# Designing a minibinder for a Bola-like protein

Target, a Bola-like protein from Ascomycota: MSARTDTEAAQVQAASGVTIEGLRKKLEEQLDATYVEIEDMSGGCGQMFQAIIVSPQFAKKTTLARHRLVNGILKEEIAAIHAWTPKCHTPEEWEKKKPQA

Starting binder: SDDEVDIVFDQILEFGEVAKGMPSAEEEGKELIKLVKAMKKKSSKTKKEFLKALREIQKNPDMTDFELLKAILDLLKKFLN

In silico complex, binder last:
């Protein structure tokens, strides 16, 4: 056990009950996400996630509106965790961003 | 329009409230809320100029929510100084 000042946020937090599978499923069902990449940055504790979310529902929306849409869908999950840091792309944007094979 | 201005500021407040509820972004969320409330007291012209600059920031879709939060904070500070 570490006694660092911010260790309590990382060490005291029991498993949140939030899983990558659960997050992915909600995003696929409620956002029509066509690609979801999620990484648990908390060593499997389900407390800190980074994500790439690709959805046609982001089309014609500002970046703020995209994050607001995701936050609304995942309201309960976000309230239960330490950090949620997604990037939100349209399929067109995502195709342009990734390297071509 | 003036209604669009109010809607966007309320959306930024909501964004700050979500951030405040996460330990990783609590301080930034608190600051965002504070600065947005100050910005809402500014003239309609100033608020519309802010929204124009905000639209320019939002042309970059390759930002995380935290990066967007910090960009909005920096913009608010520039307009409030």
């Amino acid at each position: 056990m570490s006694a660092r000042t911010d260790t309590e946020a990382a060490q005291v937090q029991a498993a949140s009950g939030v899983t990558i599978e659960g997050l992915r499923k909600k995003l696929e069902e409620q956002l029509d996400a066509t690609y979801v990449e999620i990484e648990d940055m908390s060593g499997g504790c389900g407390q800190m996630f980074q994500a790439i979310i690709v959805s046609p529902q982001f089309a014609k929306k500002t970046t703020l509106a995209r994050h607001r849409l995701v936050n609304g869908i995942l309201k309960e999950e976000i309230a239960a965790i330490h950090a949620w840091t997604p990037k939100c792309h349209t399929p067109e944007e995502w195709e342009k961003k990734k390297p071509q094979a | 329009s003036d209604d669009e201005v109010d809607i966007v500021f309320d959306q930024i407040l909501e964004f700050g409230e979500v951030a405040k509820g996460m330990p990783s972004a609590e301080e930034e969320g608190k600051e965002l809320i504070k600065l947005v409330k100050a910005m809402k007291k500014k003239s309609s012209k100033t608020k519309k100029e802010f929204l124009k600059a905000l639209r320019e920031i939002q042309k970059n879709p390759d930002m995380t929510d935290f990066e967007l939060l910090k960009a909005i904070l920096d913009l608010l500070k520039k307009f409030l100084n």

All structures here are computed, and every verdict on binding comes from a prediction rather than a measurement.

## Trial 1: Q58N and L68N

Q: Binder Q58 hydrogen-bonds to target T62, T63 and L64, while binder L68 rests on target T63 and L64. How is predicted binding affected by Q58N and L68N?

A: Very negatively. No reliable pose emerges, and the starting design remains the running best. Making a nonpolar contact polar at position 68 may be costly, though neither mutation is tested alone.

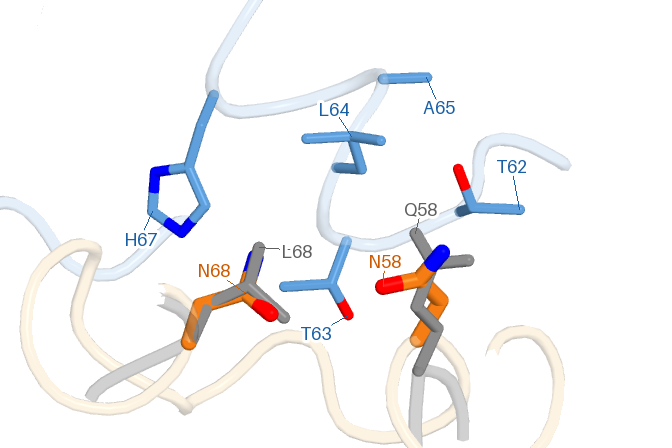
Q58N and L68N overlaid on the starting pose near target T62, T63, L64 and H67, with old side chains gray, new ones orange and target residues blue. Throughout, dashed lines are the polar contacts of just the one model drawn; the text goes by what most predictions agree on, which may be fewer bonds.

## Trial 2: Q11I and L68I

Q: Binder Q11 lies against target R68, and binder L68 against target T63 and L64. Which direction does predicted binding move with Q11I and L68I?

A: Sharply downward. I11 adds contact with target L64 and I68 with target H67, but binder M63 loses its backbone hydrogen bond to H67. The branched isoleucines may disturb the fit.

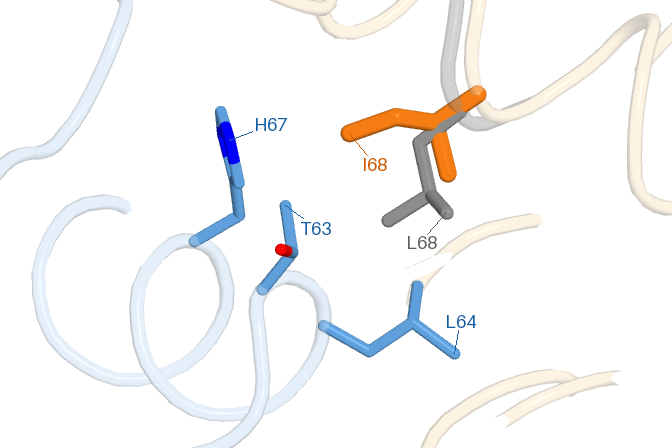
L68I beside target T63, L64 and H67.

## Trial 3: Q58N, P61K and M63L

Q: Binder Q58 bonds to target T62–L64, binder P61 touches target E93, and binder M63's backbone bonds to target H67. Predicted gain, loss or no change from Q58N, P61K and M63L?

A: Gain, and this becomes the running best. N58 forms a backbone-to-backbone hydrogen bond with target T63, and binder L63 keeps the H67 bond. Binder K61 lies along target T62, T63 and R66, despite sharing R66's charge. A closer fit around T63 plausibly outweighs the lost salt bridge from binder D62 to target K87, but the credit cannot be divided.

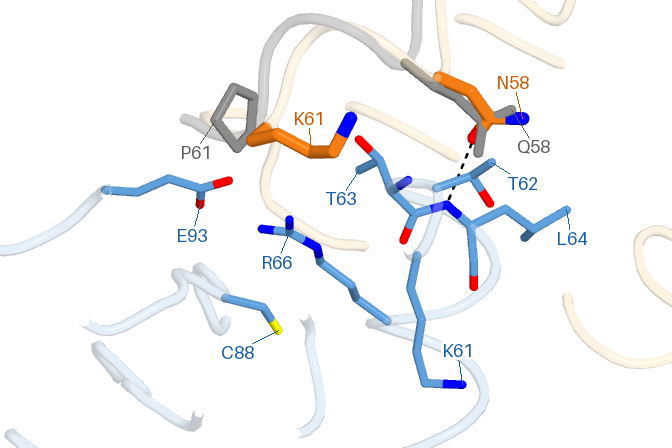
P61K and Q58N near target T62, T63, L64, R66 and E93.

## Trial 4: E14N, P23Q and L63A

Q: Binder E14 forms a salt bridge with target R68, binder P23 touches target H82, and binder L63's backbone bonds to target H67. How is modelled binding affected by E14N, P23Q and L63A?

A: Very negatively, with no dependable pose. Neutral asparagine cannot form the salt bridge, and removing proline may loosen its loop.

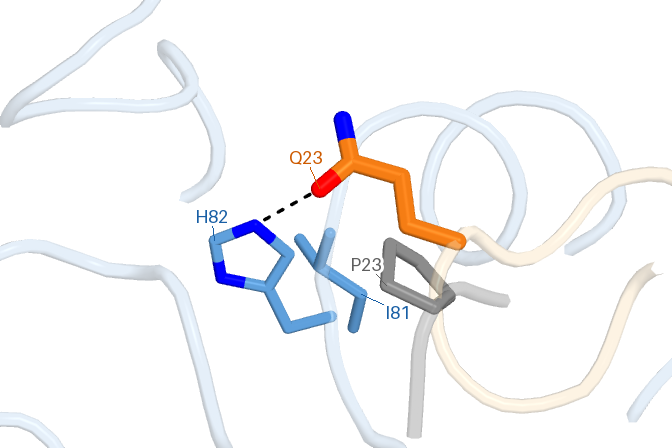
P23Q beside target I81 and H82.

## Trial 5: Q11N and L68V

Q: Binder Q11 contacts target R68, and binder L68 contacts target T63 and L64. Which way does predicted binding move with Q11N and L68V?

A: Far downward. The binder cannot be placed with confidence. Both side chains are shorter and may fall short of their partners.

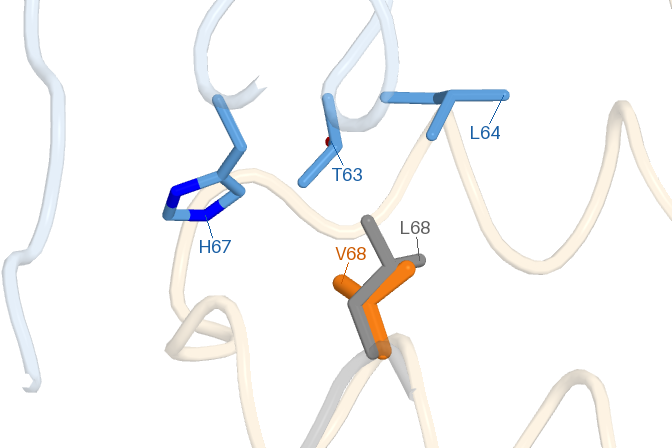
L68V overlaid on the earlier pose near target T63, L64 and H67.

## Trial 6: K61F and L68F

Q: Binder K61 lies along target T62, T63 and R66, and binder L68 sits on target T63 and L64. Predicted gain, loss or no change from K61F and L68F?

A: A large loss, without a trustworthy pose. Two rigid rings may be too bulky around target T63.

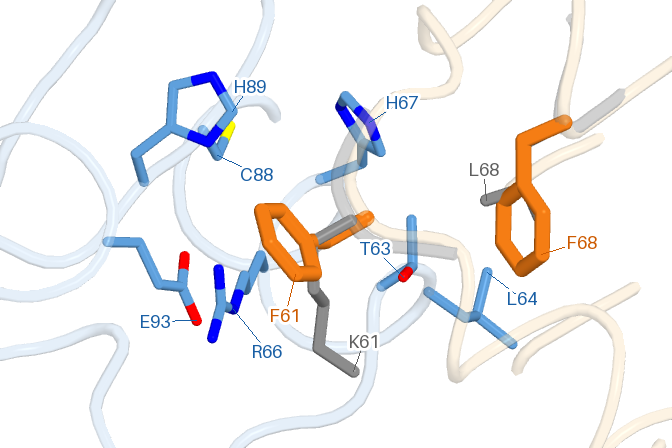
K61F and L68F overlaid on the earlier pose near target T63, L64, R66 and H67.

## Trial 7: E14T and L68I

Q: Binder E14 pairs with target R68, and binder L68 touches target T63 and L64. How is computed binding affected by E14T and L68I?

A: Very negatively, and the pose is uncertain. Threonine removes the charge facing R68. L68I also features in trial 2's setback, so either mutation could be responsible.

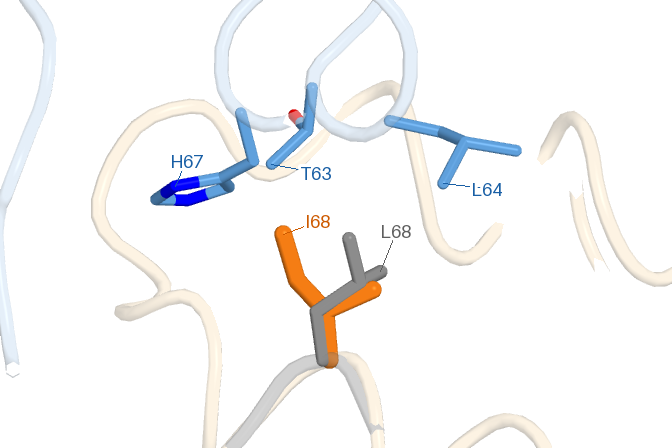
L68I overlaid on the earlier pose near target T63, L64 and H67.

## Trial 8: P23T and K61N

Q: Binder P23 touches target H82, and binder K61 touches target T62, T63 and R66. Which direction does predicted binding move with P23T and K61N?

A: Downward. T23 still touches H82. N61 hydrogen-bonds to target T63 and E93 but no longer packs against T62 and T63, suggesting that the new bonds may not replace lysine's long chain.

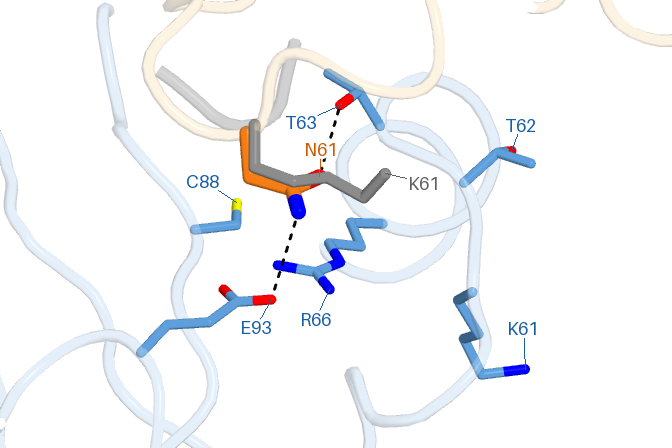
K61N among target T62, T63, R66 and E93.

## Trial 9: M22D and K61L

Q: Binder M22 nestles against target I78, A83 and W84, while binder K61 follows target T62, T63 and R66. Predicted gain, loss or no change from M22D and K61L?

A: A large loss, with no convincing pose. Aspartate probably suits that hydrophobic patch poorly, though K61L may contribute too.

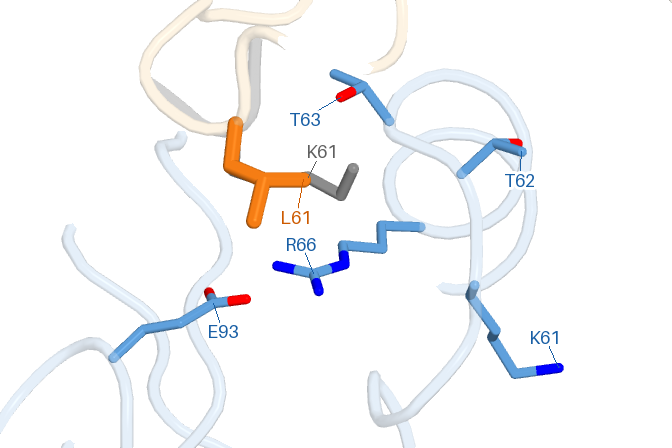
K61L overlaid on the earlier pose near target T62, T63, R66 and E93.

## Trial 10: F15Y, K61R and L63I

Q: Binder F15 touches target L64, binder K61 touches target T62, T63 and R66, and binder L63's backbone bonds to target H67. How is predicted binding affected by F15Y, K61R and L63I?

A: Very negatively. Y15 adds contact with target R68, and I63 keeps the H67 bond. R61 gains a salt bridge to target E93, though it stops packing against T62 and T63. These contacts do not explain so steep a fall.

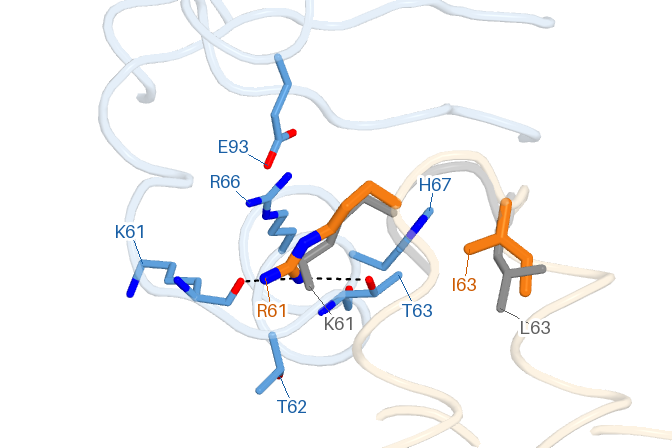
K61R and L63I near target T63, R66, H67 and E93.

## Trial 11: G21Q and D65L

Q: Binder G21 grazes target A79, and binder D65 lies against target H67 and P86. Which way does modelled binding move with G21Q and D65L?

A: Upward, giving a new running best. Q21 still only grazes A79, and L65 brushes target H67, N71, W84 and P86. Elsewhere, binder V18, M22 and L68 gain contact with target I78, H82 and H67, respectively. Removing a charge beside a partly nonpolar surface may let the binder settle closer, although G21Q could also help.

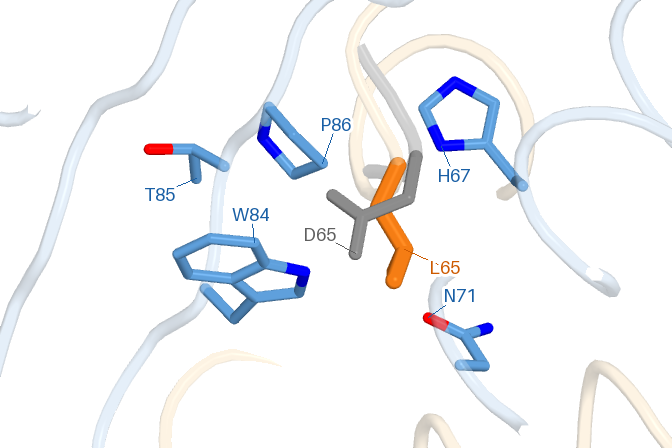
D65L near target H67, N71, W84 and P86.

## Trial 12: P23T, N58H and L65F

Q: Binder P23 touches target H82, binder N58 bonds to target T63 and L64, and binder L65 brushes target H67, N71, W84 and P86. Predicted gain, loss or no change from P23T, N58H and L65F?

A: A large loss, and no reliable pose. The rings at 58 and 65 may crowd the interface, while P23T already features in trial 8's decline.

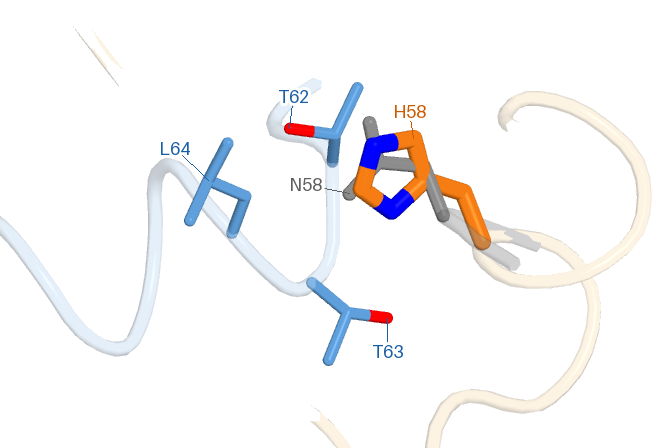
N58H beside target T62, T63 and L64.

## Trial 13: K61I, L65E and L68R

Q: Binder K61 contacts target T62, T63 and R66, binder L65 lightly meets the surface around target P86, and binder L68 rests on target T63, L64 and H67. How is computed binding affected by K61I, L65E and L68R?

A: Very negatively, leaving the pose unresolved. Charging both leucine positions probably disrupts nonpolar packing, and K61I may add to the cost.

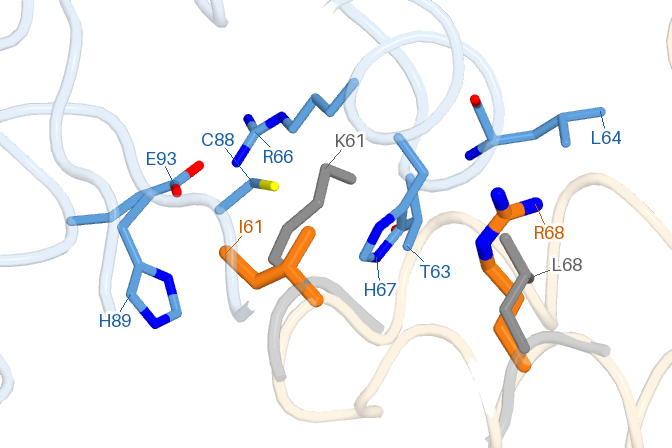
K61I and L68R overlaid on the earlier pose near target T63, L64, R66 and H67.

## Trial 14: Q11N and N58D

Q: Binder Q11 touches target R68, and binder N58 hydrogen-bonds to target T63 and L64. Which direction does predicted binding move with Q11N and N58D?

A: Steeply downward. N11 gains a hydrogen bond to R68, but D58 loses the bond to L64's backbone and the backbone pairing with T63. Binder N60 and K61 also lose contacts with T63. The neutral amide may help hold this network together, though Q11N is not ruled out.

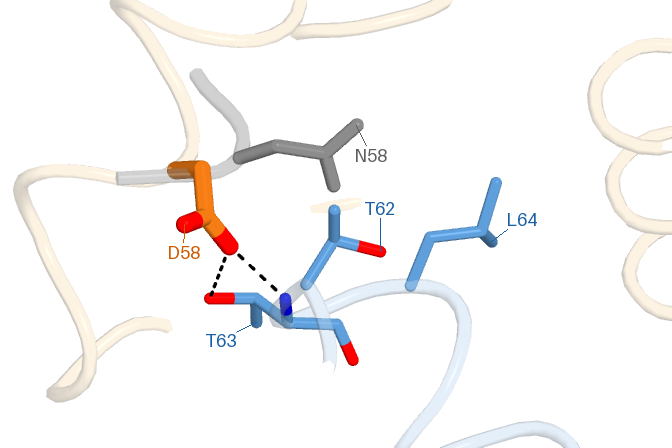
N58D beside target T62, T63 and L64.

## Trial 15: E14D and T64N

Q: Binder E14 forms a salt bridge with target R68, and binder T64 touches target K87. Predicted gain, loss or no change from E14D and T64N?

A: Gain, and the pair joins the running best. D14 keeps the salt bridge and also packs against R68, while N64 now touches target T85. New hydrogen bonds link binder Q11's backbone to R68 and binder L65's backbone to that of target P86. Together, the mutations seem to tighten both regions.

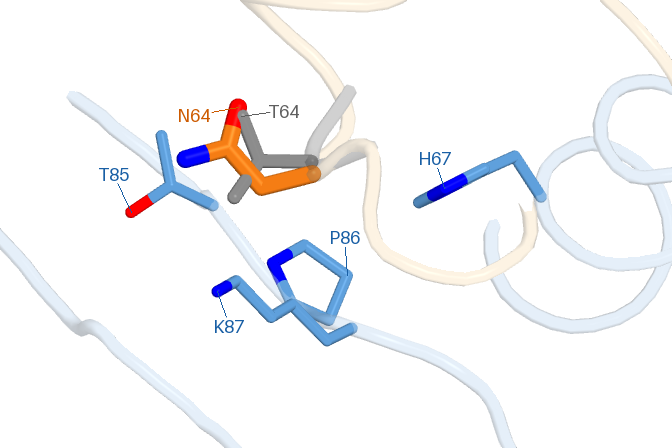
T64N near target T85, P86 and K87.

## Trial 16: F9L and S24A

Q: Binder F9 has no lasting target contact, while binder S24 bonds to target H82's backbone and touches target A83. How is predicted binding affected by F9L and S24A?

A: It isn't, really, and the running best stands. L9 makes no steady contact either. A24 loses serine's side-chain bond but keeps the backbone pairing with H82, and binder F66 gains contact with target A83 and T85. The hydroxyl appears dispensable, or its loss is offset.

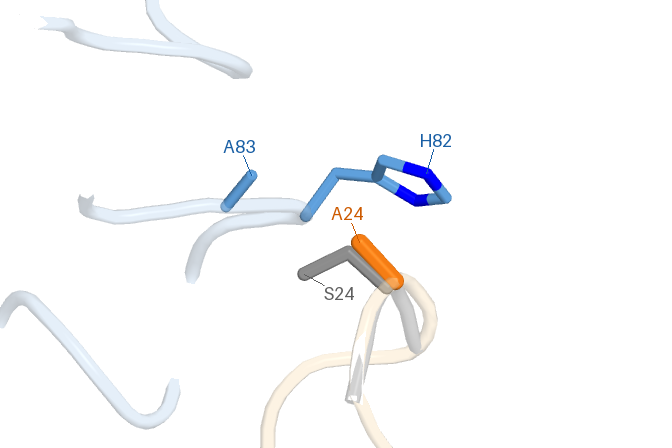
S24A beside target H82 and A83.

## The best design

The best design overall comes from trial 15: SDDEVDIVFDQILDFGEVAKQMPSAEEEGKELIKLVKAMKKKSSKTKKEFLKALREINKNKDLNLFELLKAILDLLKKFLN

It carries E14D, G21Q, Q58N, P61K, M63L, T64N and D65L. Its modelled interface is confident, and its predicted binding is far better than the starting design's.

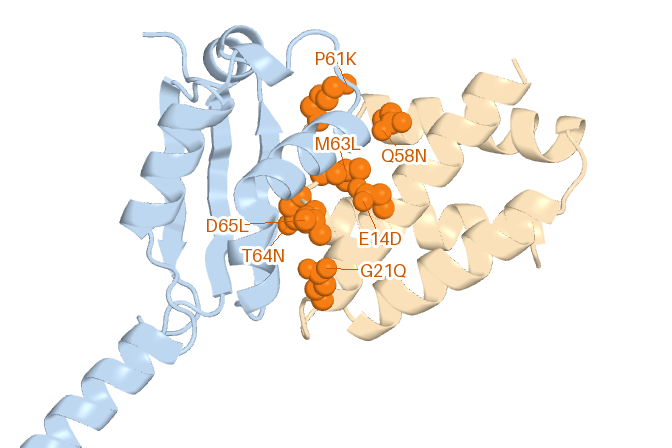
The final complex, with the target pale blue, the binder pale orange and the changed side chains as orange spheres.

## What this target wants

Because mutations always come in groups, single-position preferences are inferences. Around target T62–H67, the predictions favor a neutral amide at binder 58, lysine at 61 and leucine at 68, with binder F15 against target L64. Every variant that replaces binder L68 or K61 is predicted to bind worse.

They also favor an acid at binder 14 and glutamine at 11, both facing target R68, and hydrophobic M22 against target I78, A83 and W84. Binder P23 and the backbone of 24 hold target H82, the backbone of binder 63 bonds to target H67, and binder N64 and L65 meet target T85 and P86.

The predictions argue against charges at binder 22, 58, 65 and 68, rings at 58, 65 and 68, and a neutral residue at 14. Extra side-chain contacts alone do not ensure better predicted binding.